The target is an HTH HARE-type domain-containing protein from Bacteroidales, possibly just one domain of it. Its binding site is a mostly helical, largely basic surface flanked by loops.

Target sequence: MKIEEAIVYVMVKRNGGMTTDQIADAINRQGLHQRKDGQPVTSKQVYATICRFPEMFTKEAGRIMLMI

Starting minibinder, 85 residues: SRAEKIAAVRVKLDEFLRVAAEKGGDTDDPEAEDAYGEAMMVFHDLLERPTEEVFALGEEMLSKLAAKGYLSLVSSLRKIIRRHQ

Folding the sequences together gives this model.
Amino acid sequence: MKIEEAIVYVMVKRNGGMTTDQIADAINRQGLHQRKDGQPVTSKQVYATICRFPEMFTKEAGRIMLMI
Amino acid sequence: SRAEKIAAVRVKLDEFLRVAAEKGGDTDDPEAEDAYGEAMMVFHDLLERPTEEVFALGEEMLSKLAAKGYLSLVSSLRKIIRRHQ
Repeated sequence: MKIEEAIVYVMVKRNGGMTTDQIADAINRQGLHQRKDGQPVTSKQVYATICRFPEMFTKEAGRIMLMI
Repeated sequence: SRAEKIAAVRVKLDEFLRVAAEKGGDTDDPEAEDAYGEAMMVFHDLLERPTEEVFALGEEMLSKLAAKGYLSLVSSLRKIIRRHQ
């Protein structure tokens, strides 16, 4: 699935928000997204995606939260 | 320090711009996204204690992104900045 969809998927399953490291780890463990370069999803990539969708995600106390 | 963080944001954003250009303007390229994410991690930290210098850096970042035509990134970055004004 697309990276932004994978982020929502792992976050919806868990209450209380997640760090970008936890999100990346969950996506990689479940094989939810495959990068074009064959590398695992990184916390940096997750952060870039979070910043591209400010209407969907917010940061609170070092955790990423779904706004909806 | 704040000055060091500001310098780091500039370096990482310029790296993003270079990598994205190498990839034909593909800002969704994983290597480009890694660079952008790194820049934004530091910039977001600066925005938690915003000063005129941090807002000036934000305008510089918007200008650089706009100059390359990356208008979706301009839009999303402006929204993030506005939340701290």

The binder's helix 2 lies along target K44, Q45, Y47, A48 and C51, while its helix 4 meets target C51, R52 and P54. All structures and effects here are a model's predictions, plausible but unverified by experiment.

In round 1, predicted affinity following E31->Q + E33->Y turns out higher. On helix 2, E33 gives up a salt bridge to target R52, and the tyrosine lies against target Q45, A48 and R52, hydrogen bonding to T49 and R52. Position 31 goes from grazing target R35 to no stable contact. Neither edit is isolated, and both carry forward in the current lead.

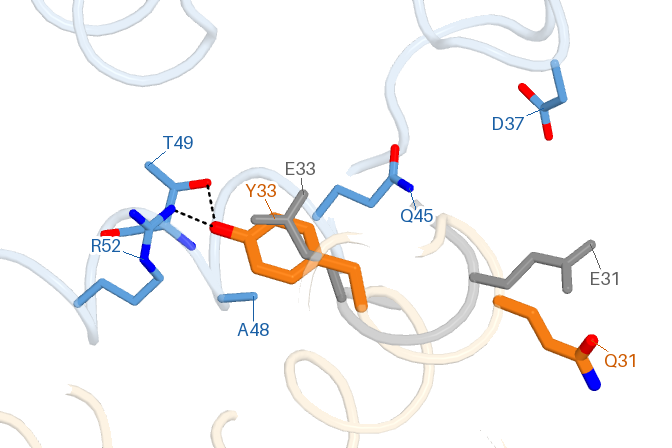
E31->Q + E33->Y near target Q45, T49 and R52, with old side chains gray, new ones orange and target residues blue. In every panel, a dashed line is a polar contact in that particular model; only those that persist from model to model count as bonds in the text.

Given H44->G in round 2, the variant is expected to surpass the current lead in binding. The helix 2 histidine hydrogen bonds to target Y47 and leans on Y47 and K59. Glycine hardly reaches Y47, but binder D45 gains a salt bridge to target K59. Removing the ring may let this end settle more comfortably, despite glycine's usual cost in a helix. The edit stays.

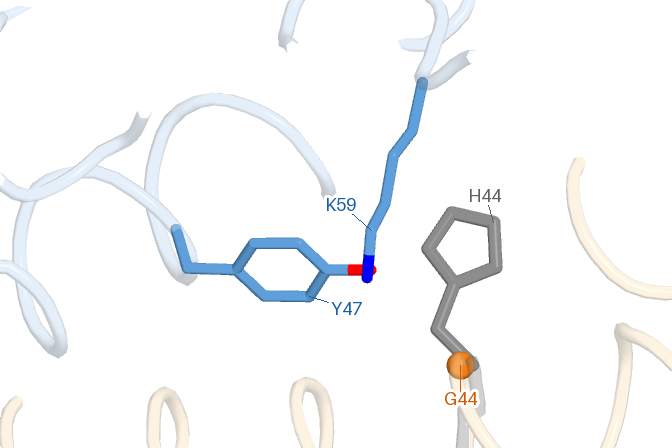
H44->G beside target Y47 and K59.

With M41->W + S76->I in round 3, binding would probably be severely compromised. M41 rests on target K44 and Y47, whereas tryptophan leaves K44 and reaches K59 and G62. On helix 4, isoleucine cannot make serine's hydrogen bond to the target C51 backbone, and it loses target P54 too. Either edit could be responsible.

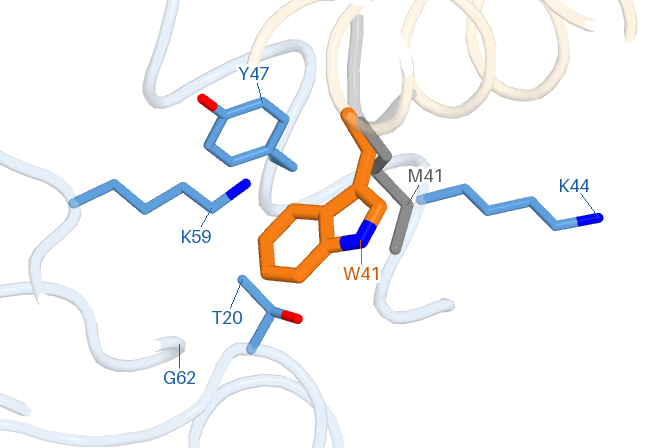
M41->W among target K44, Y47, K59 and G62.

The predicted consequence of S76->N in round 4 is weakened binding. Asparagine hydrogen bonds to the target backbone at R52 instead of C51, and binder L73 comes off target R52. The isoleucine variant loses those same contacts, which suggests that serine's short hydroxyl suits this spacing.

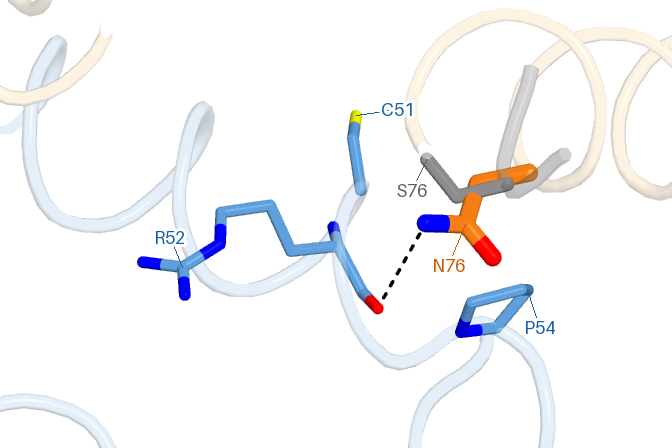
S76->N beside target C51, R52 and P54.

Round 5's G37->R variant is predicted to bind far worse. The glycine, in the middle of helix 2, only skims target K44, Y47 and A48. The variant cannot be placed reliably, so its contacts are unknown. Probably there is no room for a long cation where the helices approach so closely.

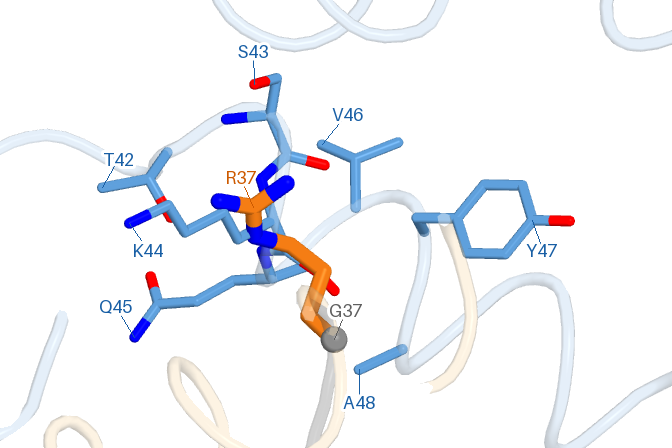
G37->R laid onto the earlier design's pose, near target K44, Y47 and A48.

In round 6, computed affinity after Y33->S comes out higher. Serine keeps only the tyrosine's contact with target Q45, but salt bridges return between binder D28 and target R52 and between binder D34 and target R35, while the one from binder D45 to target K59 goes. A small neutral residue may leave its neighbors freer to pair. S33 joins the current lead.

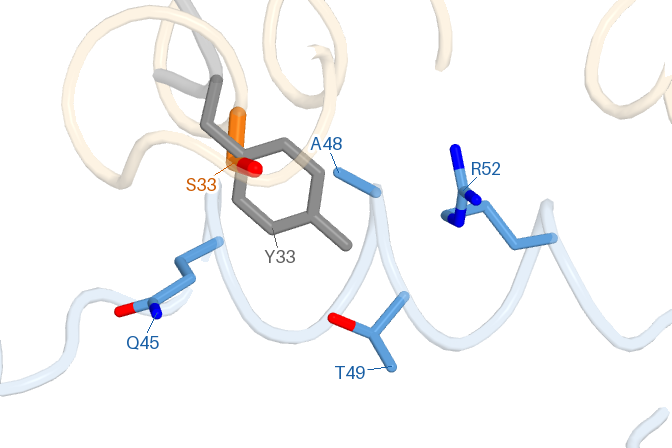
Y33->S with target Q45, A48, T49 and R52.

Given L73->F in round 7, the variant is expected to roughly equal the current lead in binding. Both helix 4 side chains lie against target R52. Binder S72 gains a hydrogen bond to that arginine while binder S33 leaves target Q45, with no apparent net benefit. L73 stays.

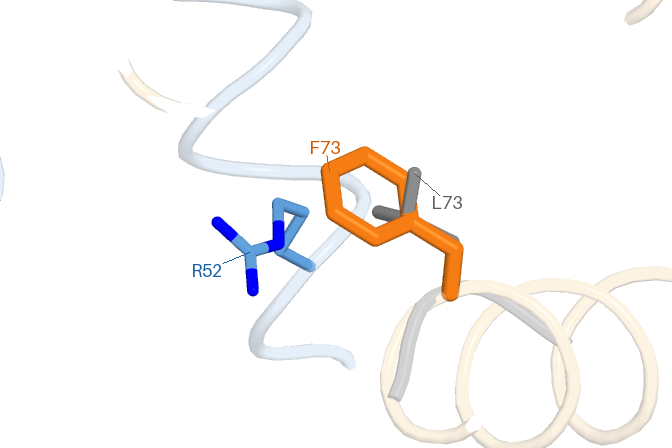
L73->F against target R52.

With D26->E in round 8, binding would probably be little changed. The longer acid turns a glancing contact with target K36 into a salt bridge, but binder D28 loses its bridge to target R52. The binder loop seems to trade one ion pair for another, and the edit is dropped.

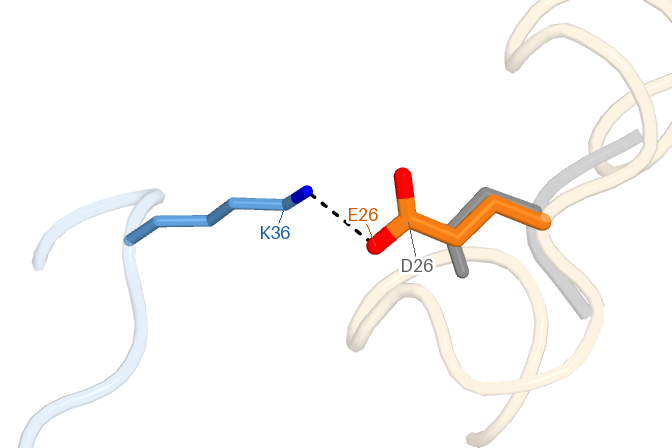
D26->E beside target K36.

The modelled consequence of P30->W in round 9 is greatly weakened binding. Proline, early in helix 2, nestles against target R35 and D37. Tryptophan retains only R35, and binder D34 loses its salt bridge to that residue. The large ring probably fits poorly against this target loop.

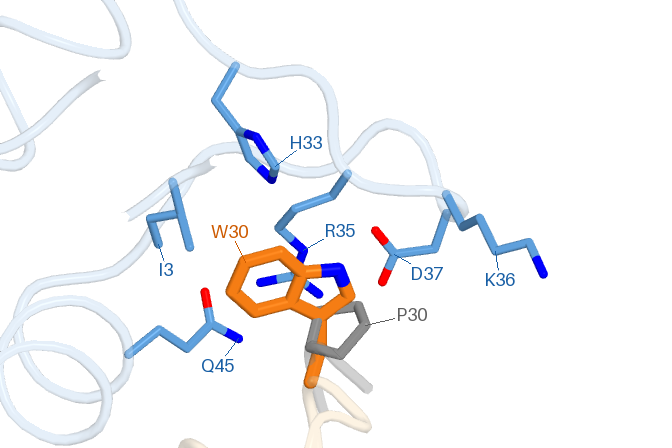
P30->W near target R35, K36, D37 and Q45.

Round 10's K79->I variant is predicted to bind about as well as the current lead. Either helix 4 side chain rests on target P54, so the contact apparently needs carbon more than charge. K79 remains.

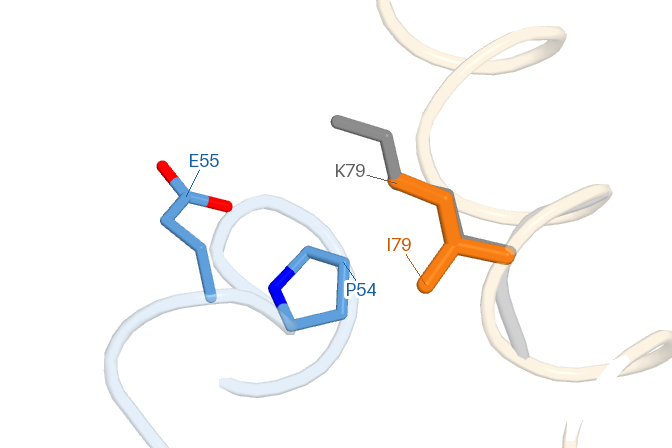
K79->I beside target P54 and E55.

In round 11, predicted affinity following D28->W + P30->D is essentially unchanged. In the binder loop, tryptophan replaces the salt bridge to target R52 with packing against target T49, R52 and F53. D30 forms a salt bridge with target R35 and hydrogen bonds to target Q45 and the K36 backbone, but sits near the like-charged target D37. Gains and costs may cancel, and neither edit is kept.

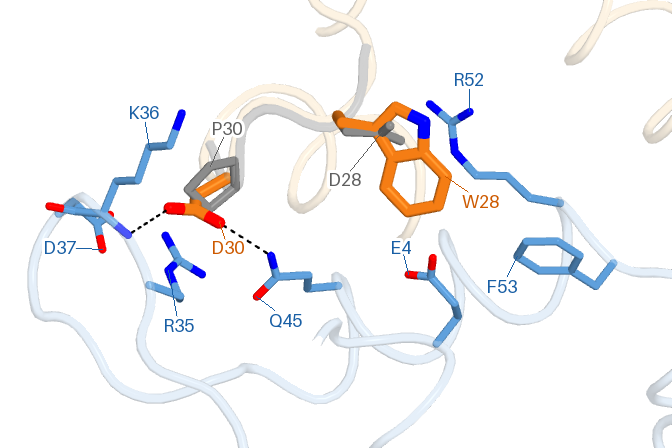
D28->W + P30->D with target R35, D37, Q45, R52 and F53.

Given Q31->L in round 12, binding is expected to match the current lead. Both residues merely brush target R35 and D37, which likely leaves leucine little to bury. Q31 stays.

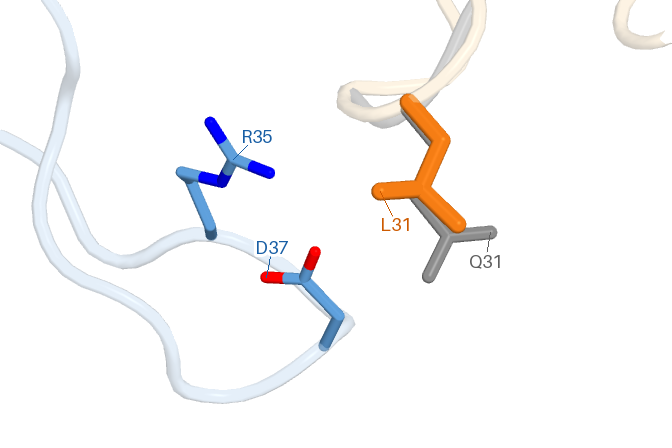
Q31->L near target R35 and D37.

With Q31->I + I80->P in round 13, binding would probably suffer. Position 31 remains peripheral. Proline loses the contact I80 makes with target C51, and binder R83 lets go of target P54. Distortion of helix 4 by proline is the likelier cause, though the pairing leaves that unproven.

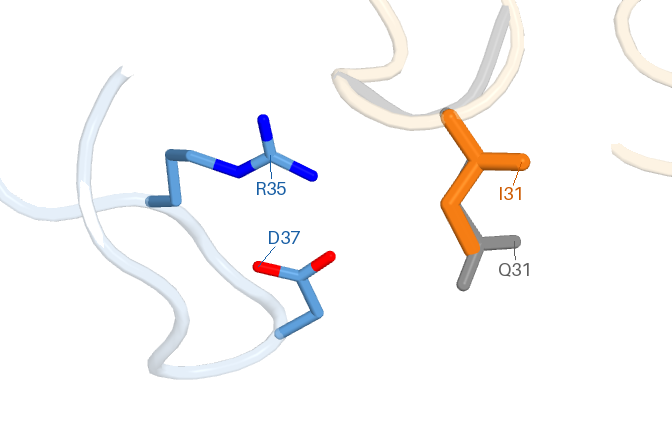
Q31->I near target R35 and D37.

The computed consequence of P30->D + I80->V in round 14 is preserved binding. D30 again trades proline's packing for polar bonds to target R35, K36 and Q45, close to the acidic target D37. The shorter valine only grazes target C51 and P54. The edits could be individually neutral or offsetting, and the current lead stands.

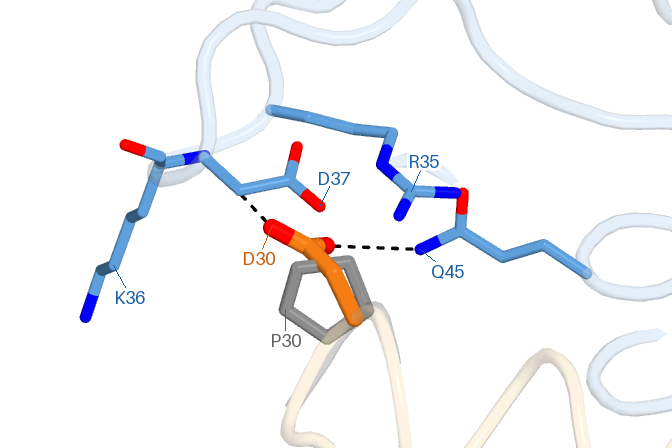
P30->D among target R35, K36, D37 and Q45.

Round 15's L73->D variant is predicted to bind about equally well. A salt bridge to target R52 replaces leucine's packing, and binder S33 and Y36 also pick up that arginine. Arginine offers both a carbon stem and a charged tip, which may explain why such different partners serve. The edit is not retained.

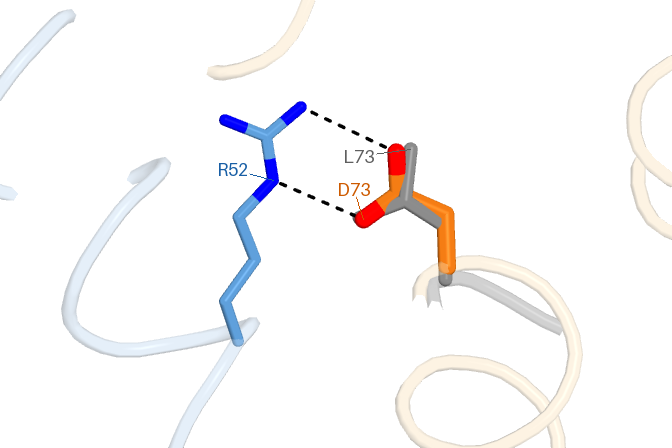
L73->D facing target R52.

In round 16, modelled affinity after D28->E + Q31->S stays about level. Glutamate keeps the salt bridge to target R52 and adds packing, perhaps offset by its approach to the acidic target E4. Serine, like glutamine, scarcely meets target R35 and D37. Neither carries forward.

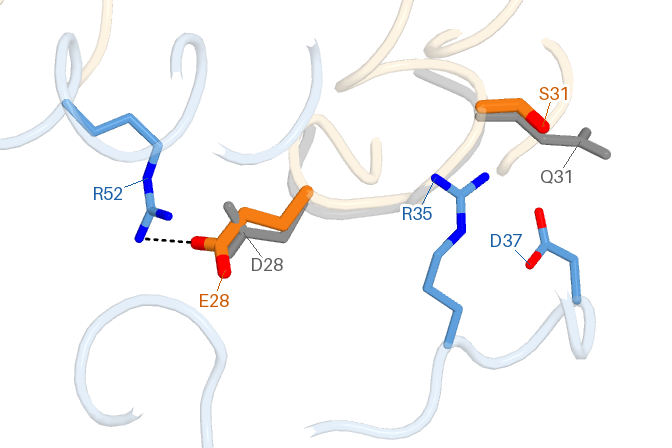
D28->E + Q31->S with target R35, D37 and R52.

Given D28->Y in round 17, the variant is expected to bind on a par with the current lead. Tyrosine lies against target R52 in place of the salt bridge, and binder S33 gains a hydrogen bond to the same residue. Charge at position 28 therefore looks replaceable, though D28 stays.

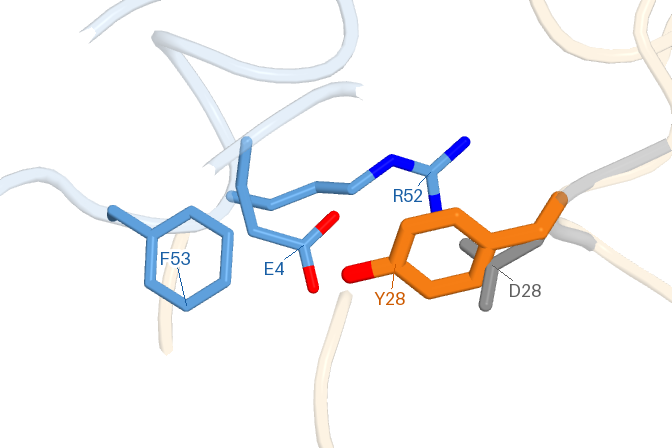
D28->Y near target E4, R52 and F53.

With D26->S + S33->D in round 18, binding would probably be badly compromised. S26 loses a marginal contact with target K36. D33 leaves target Q45 to pair with target R52, while binder D28 loses that partner and binder P30 comes off target R35. An acid at 33 may upset its neighbors, consistent with round 1, but neither round isolates it.

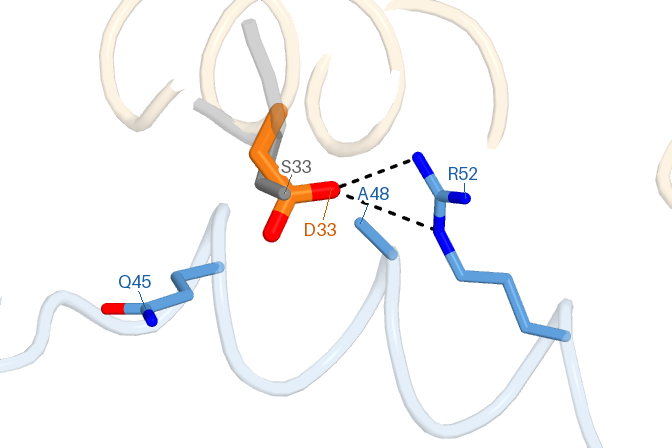
S33->D with target Q45, A48 and R52.

The best design overall comes from round 6. It carries E31->Q + E33->S + H44->G and is predicted to bind far better than the start, with a confidently modelled interface.

Final sequence: SRAEKIAAVRVKLDEFLRVAAEKGGDTDDPQASDAYGEAMMVFGDLLERPTEEVFALGEEMLSKLAAKGYLSLVSSLRKIIRRHQ

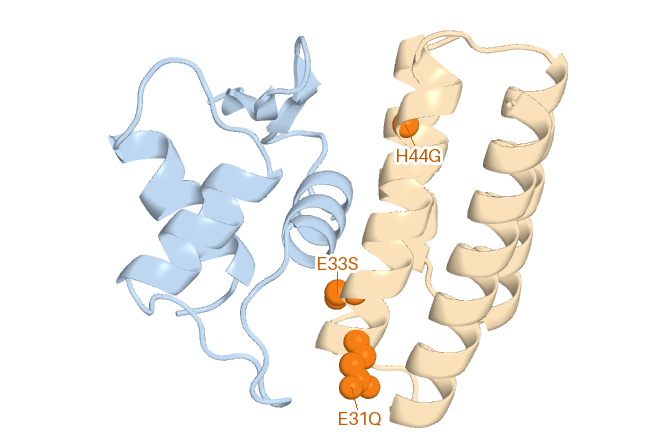
The final complex, with the target pale blue, the binder pale orange and the side chains changed by E31->Q + E33->S + H44->G as orange spheres.

The predictions favor a binder whose helix 2 lays Y36, M40 and M41 over target A48, Y47 and C51, with binder acids D28, D34 and E38 meeting target R52, R35 and K44 respectively. Small residues are preferred along that helix: serine at 33 and glycine at 37 and 44. On helix 4, they favor S76 bonding to the target C51 backbone, an aliphatic residue at 80, and R83 reaching target P54. Binder positions 28, 31, 73 and 79 tolerate varied chemistry. The predictions argue against bulk at 30 or 37 and asparagine at 76. Less certainly, since they come from paired edits, they also disfavor an acid at 33, serine at 26, tryptophan at 41, isoleucine at 76 and proline at 80.